Designing a minibinder for a Flavobacterium helix-hairpin-helix protein

A proline sits in a loop of our target, flanked by a phenylalanine and a tyrosine. The target is a helix-hairpin-helix domain-containing protein from Flavobacterium, possibly just one domain of it, and the binder is a helical minibinder of 70 residues. Nothing here has been assayed: every structure and every effect on binding is a model's prediction.

Target sequence: MPEVITQLNSHFKVLGTTTINKIDINNIATKELAKFPYFKYALAKEIVTYRSMNNGIKNIEDLTKIKGFPIDKIKVIALYLKF

Starting binder: SIAEIIEEYFELLIELMMDYAKDMKKARGNPEKEAEVTQAYMNPFEILYLIFLRKLFEEIEREERERRNQ

Structure prediction before any mutation:
């Protein structure tokens, strides 16, 4: 029965400590980033270039400085990124 | 408040659904592109829902603690 109890405890932990698999903007490859909404391949390339030249992307404000970043979608995009 | 959490969720959900529909319209007639659009949006939809559940659960617990402290 340890497996059933473990599964129940995992369910409770999901409700209280859910691990949300956000995109790590500083480690994702250009091609993989371009698969997500709002990231055209040209923008994904600009983002990867920016992070290389600026020692990473530290917050959502850094992204807004990149040409072509869709500022009108910032609330949605910020949900699924981590820095 | 619980009401504010629900409002924020539906506002973002509607925006995401409208953008999904727009991209599906551009992909119509091309099953490979339709599948790509759907796959791209599945993760954001799931993340939005999970964030909403977490915030809702935390707010319900916070309000319960306040009620007990009266």
């Amino acid at each position: 029965m340890p497996e059933v109890i473990t599964q129940l405890n995992s369910h409770f932990k999901v409700l209280g400590t859910t691990t949300i698999n956000k995109i790590d903007i500083n480690n994702i490859a250009t091609k993989e980033l371009a698969k997500f909404p709002y990231f055209k391949y040209a923008l994904a390339k600009e983002i990867v270039t920016y992070r290389s030249m600026n020692n990473g992307i530290k917050n959502i404000e850094d992204l807004t400085k990149i040409k072509g970043f869709p500022i009108d979608k910032i609330k949605v995009i910020a949900l699924y990124l981590k820095f | 408040s619980i009401a504010e959490i629900i409002e924020e969720y539906f506002e973002l959900l509607i925006e995401l659904m409208m953008d999904y529909a727009k991209d599906m319209k551009k992909a119509r007639g091309n099953p490979e592109k339709e599948a790509e659009v759907t796959q791209a949006y599945m993760n954001p939809f799931e993340i939005l829902y999970l964030i909403f559940l977490r915030k809702l659960f935390e707010e319900i617990e916070r309000e319960e603690r306040e009620r007990r402290n009266q």

That proline is P37, and A40, Y41 and P44 of the binder's second helix gather around it. Farther along, I47, L50 and I51 meet target I20. From the binder's first helix, E15 and D19 form salt bridges with target K73. Each variant is built on the best design so far, the incumbent, and compared with it.

Given A40Q/N43H, would the binder be expected to hold the target more firmly? No, about as firmly as before. In the second helix, Q40 keeps alanine's contact with target P37 and reaches K35. H43 stays against target F36 and adds a hydrogen bond to the N21 backbone. The extra contacts bring no evident advantage, so the starting design stays.

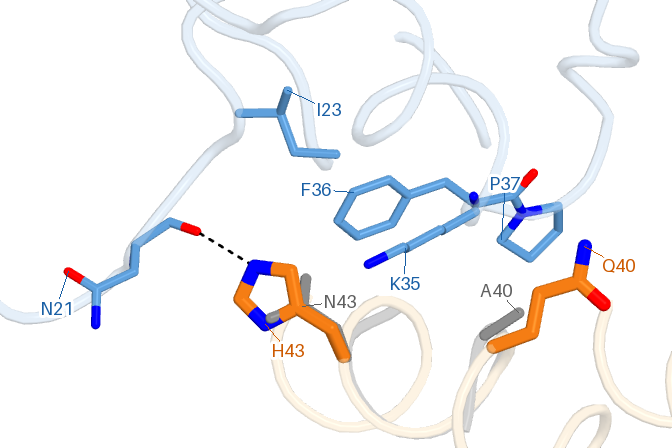
A40Q/N43H is shown with old side chains in gray, new ones in orange, and target N21, K35, F36 and P37 in blue. Dashes in these pictures mark polar contacts in a single prediction; the text counts only contacts that most of the models share.

With I47F, does predicted binding tighten or loosen? It loosens. Isoleucine lies against target I20 and Y80, whereas the phenylalanine variant cannot be placed on the target with confidence. A rigid ring may be too bulky for this spot.

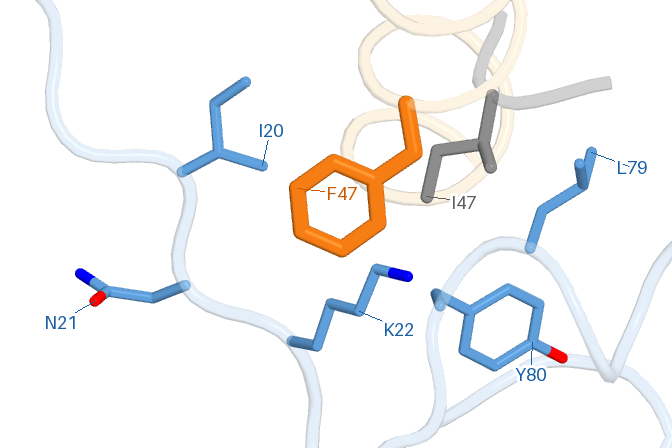
I47F is shown among target I20, N21, K22, L79 and Y80.

Is A40Y/F57M predicted to bind more strongly? No, more weakly. These second-helix positions originally touch target P37 and G16, respectively, and the variant has no reliable docked arrangement. Tyrosine might crowd the proline loop, but the pair does not tell us which substitution is responsible.

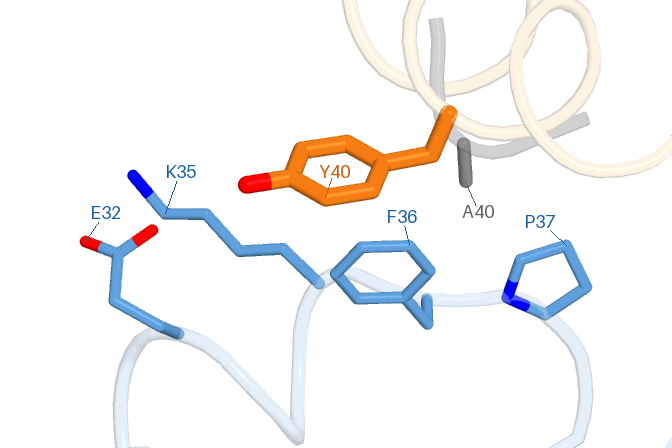
A40Y is shown beside target E32, K35, F36 and P37.

Where does P44A land against the incumbent in predicted binding? On par. Alanine touches target P37 and Y80 just as proline does, suggesting that either compact side chain fits. Alanine generally suits a helix better, but no benefit shows here, and proline stays.

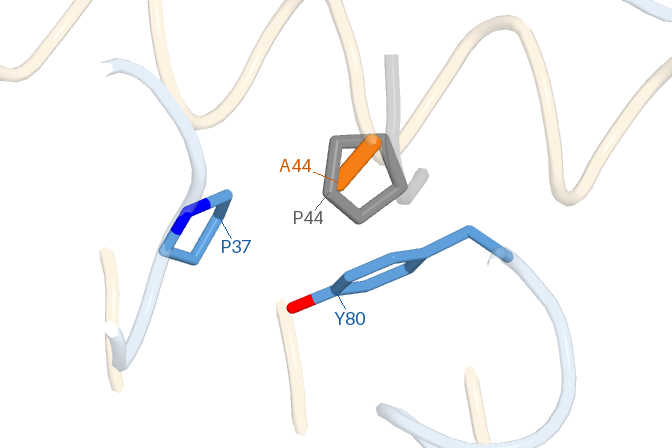
P44A is shown with target P37 and Y80.

Is Y41K bad news for binding? Yes, predicted binding suffers badly. Tyrosine rests on target P37, and with lysine no convincing complex emerges. Aromatic rings pair well with proline, and a flexible, charged chain is probably a poor replacement for that flat surface.

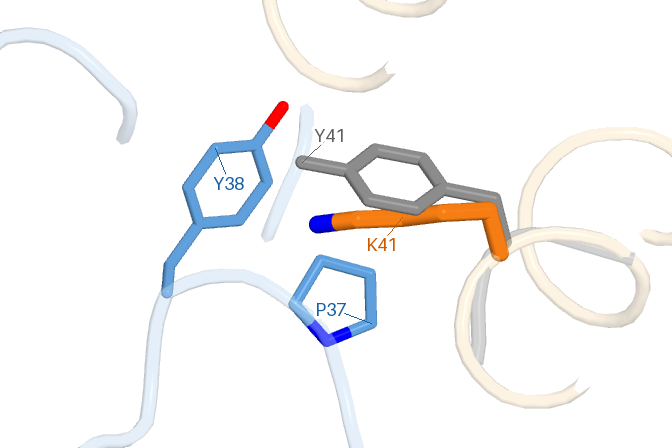
The Y41K variant is laid onto the earlier design's pose, beside target P37 and Y38.

Would A40F give a firmer modelled hold? No, a far weaker one. The small alanine fits against target P37, while phenylalanine leaves the binder's placement uncertain. Since glutamine is tolerated here alongside N43H, the trouble may be a broad, rigid ring more than length, which would also fit the tyrosine result.

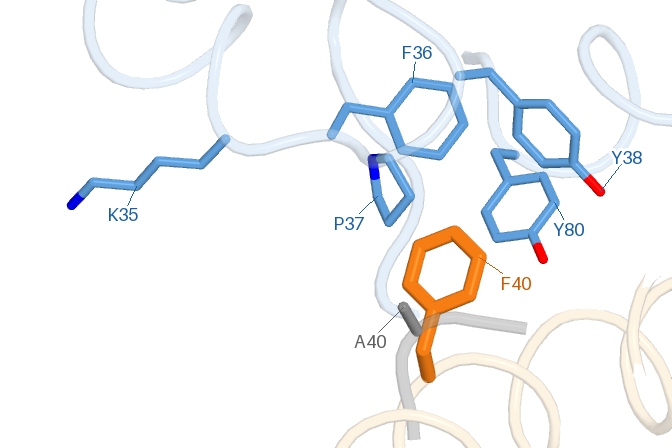
A40F is shown near target K35, F36, P37, Y38 and Y80.

Does L12Q, in the first helix, tighten or loosen computed binding? It tightens it greatly, and this variant becomes the incumbent. Leucine only grazes target K75, V76 and L79, while glutamine settles against L79. Elsewhere, binder L16 gains target Y80, binder F57 gains target L15, and binder I51 trades target L79 for K22. The binder may be sitting a little differently, though these contacts do not readily explain so large a gain.

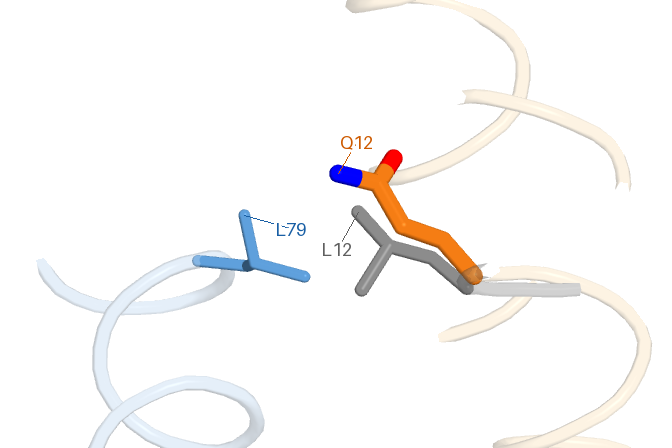
L12Q is shown beside target L79, with the old binder laid onto the new pose.

Do we expect stronger binding from I47T/E64R? No, it appears comparable, and neither substitution is kept. In this incumbent, I47 touches target I20, N21, K22 and Y80, of which the smaller threonine retains only Y80. Position 64, late in the second helix, has no persistent contact before or after. Perhaps isoleucine's hydrophobic bulk is dispensable.

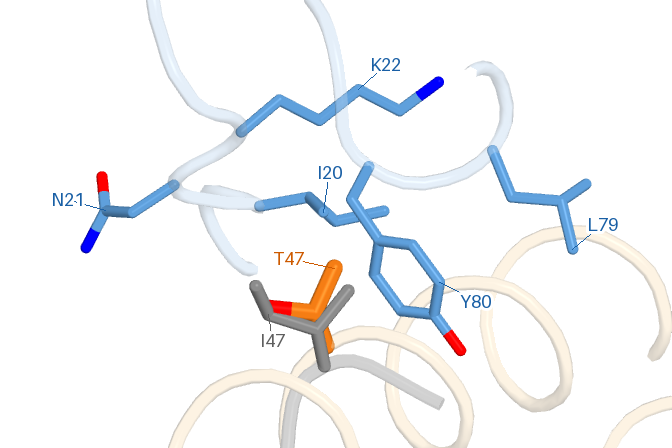
I47T is shown among target I20, N21, K22, L79 and Y80.

Where does the prediction put I51A? Far below the incumbent. Isoleucine reaches from the second helix to target I20 and K22, and trimming it to a methyl group leaves no dependable fit. This position likely needs a substantial nonpolar side chain to fill the space between the proteins.

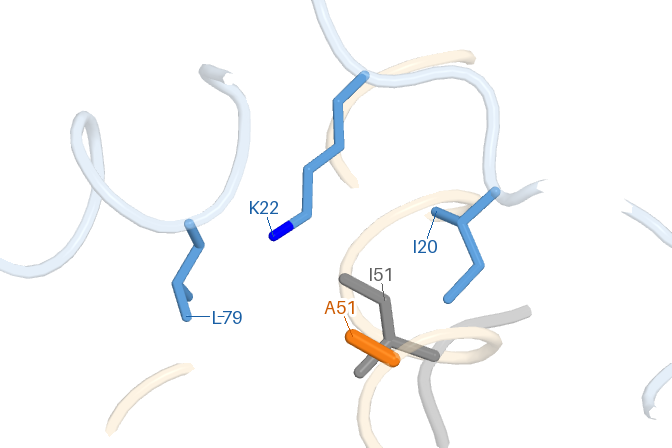
I51A is shown with target I20, K22 and L79.

Does E15S/E64P spell trouble? Yes, modelled binding falls sharply. E15 pairs with target K73 and leans on V76, whereas serine loses the salt bridge and merely brushes V76. Position 64 still makes no lasting contact, although proline could disturb its helix. The lost charge pair is a plausible cause, but it is not isolated.

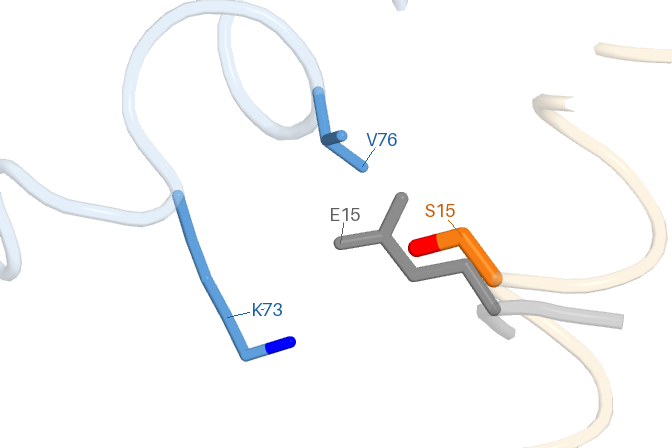
E15S is shown beside target K73 and V76.

Would the predicted grip be firmer with E15F/E64N? No, much less firm. Phenylalanine cannot replace glutamate's salt bridge to target K73, and the variant yields no trustworthy complex to inspect. Because E64 has no regular partner to lose, suspicion again falls mainly on position 15.

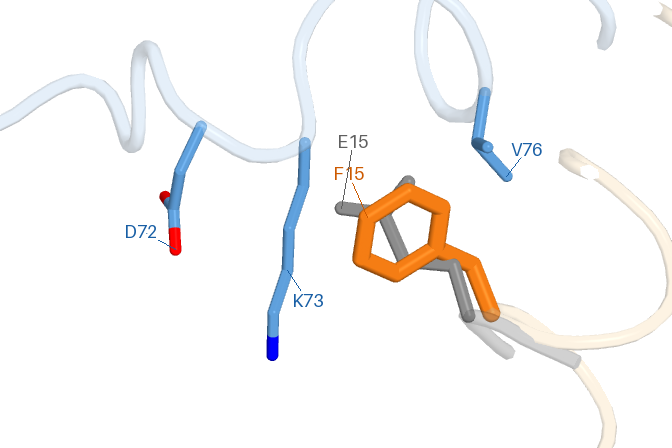
E15F is shown near target D72, K73 and V76.

With Q12R/R67E, is modelled binding tighter or looser? Much looser. Arginine touches target L79 as glutamine does, and position 67, near the binder's end, has no stable contact in either form. However, binder E15 loses both target K73 and V76. A positive charge near the target's lysines may unsettle the first helix, though R67E could contribute too.

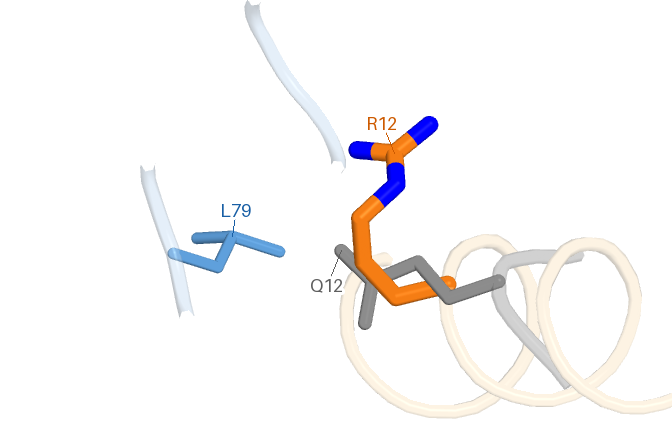
Q12R is shown next to target L79.

Is F57M/R67V predicted to bind more strongly? No, about equally, so the incumbent stands. F57 now lies against target F12 and L15, while methionine only skims G16, and position 67 remains without a steady partner. This tolerance hints that tyrosine is the problem in A40Y/F57M, although that variant has a different parent.

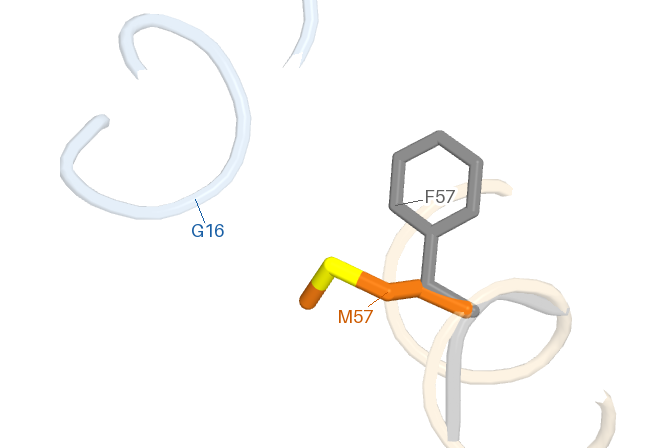
F57M is shown near target G16, with the old binder laid onto the new pose.

Where does A40Q/Y41W land in computed binding? Above the incumbent, and both substitutions carry forward. Tyrosine contacts target P37, while tryptophan spans P37 and Y38. Q40 exchanges alanine's contact with P37 for a light touch on K35 and P37. The backbone of binder P44 also gains a hydrogen bond to target Y80, although binder L16 loses its contacts with target Y38 and Y80, and binder K22 approaches the like-charged target K73. The larger ring is an appealing explanation, but it is never tested alone.

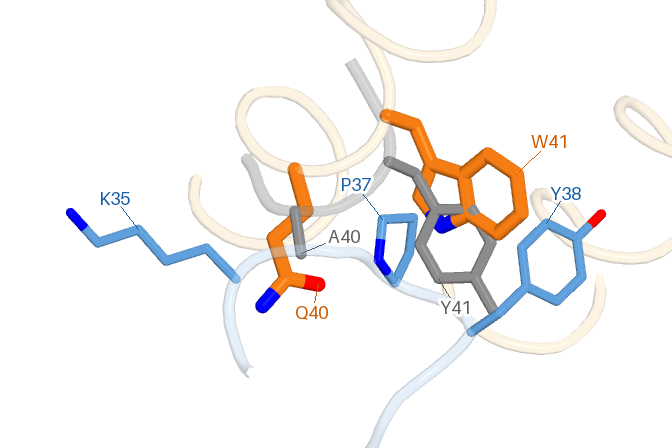
A40Q/Y41W is shown with target K35, P37 and Y38.

Is Q12Y/I47Q bad news? No, predicted binding rises, and this variant takes over as incumbent. Y12 keeps glutamine's contact with target L79 and also covers V76, a hydrophobic pair suited to a ring. I47 by now touches only target Y80, whereas Q47 also lies against I20 and N21 and hydrogen-bonds to the backbone of T19 and N21. An amide can satisfy a loop's exposed backbone as isoleucine cannot. Binder R54 loses its hydrogen bond to the target T18 backbone, and either substitution, or both, may supply the net gain.

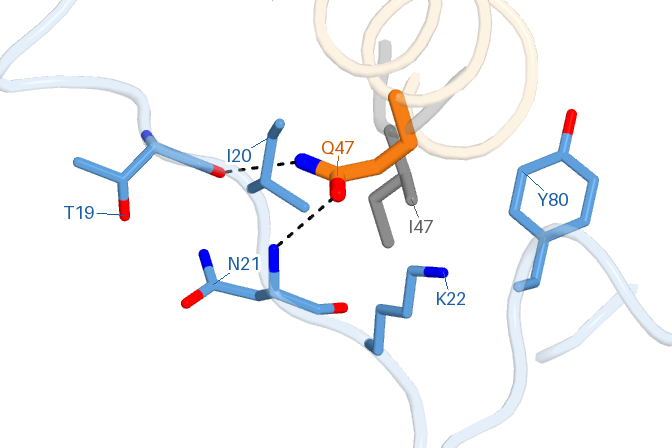
I47Q is shown among target T19, I20, N21, K22 and Y80.

Would E15R/Q47N be expected to hold on more firmly? No, far less firmly. Arginine gives up glutamate's contacts with target K73 and V76 and hardly reaches Y38 and K75. The shorter asparagine keeps target Y80 and the N21 backbone bond but loses T19 and I20. Charge repulsion and reduced reach could both be at work.

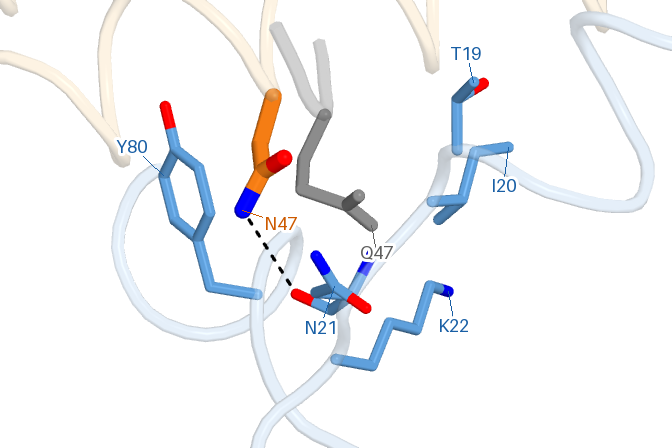
Q47N is shown among target T19, I20, N21, K22 and Y80.

The best design overall is therefore the Q12Y/I47Q variant. It differs from the start by L12Y/A40Q/Y41W/I47Q, has a confidently modelled interface, and is predicted to bind far better.

Final binder: SIAEIIEEYFEYLIELMMDYAKDMKKARGNPEKEAEVTQQWMNPFEQLYLIFLRKLFEEIEREERERRNQ

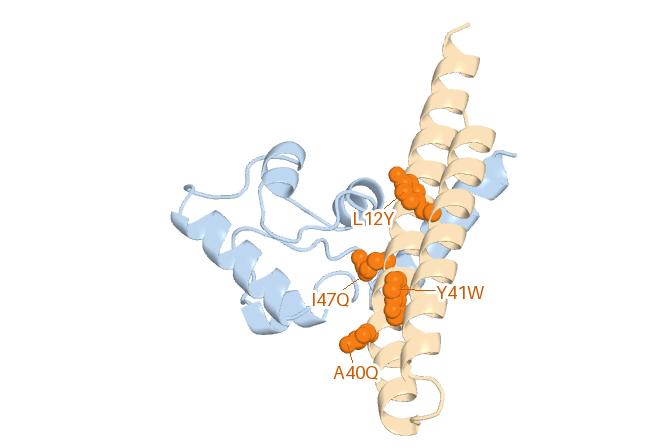
The final complex shows the target in pale blue, the binder in pale orange, and side chains that differ from the start as orange spheres.

So what does this target want? On the binder's first helix, the predictions favor glutamate at 15, joining D19 opposite target K73, and glutamine or tyrosine at 12 against target L79. On the second, they favor an aromatic ring at 41 over target P37, a compact residue at 44, glutamine at 47 reaching the target's loop backbone, and isoleucine's nonpolar bulk at 51 against target I20. The support for Y12, E15, W41 and Q47 comes from paired substitutions, so their individual shares remain uncertain.

The same predictions argue against aromatic rings at binder position 40, phenylalanine at 47, lysine at 41 and alanine at 51. With less certainty about the cause, they also discourage removing the acid at 15 or placing arginine at 12 or 15, near the target's lysines.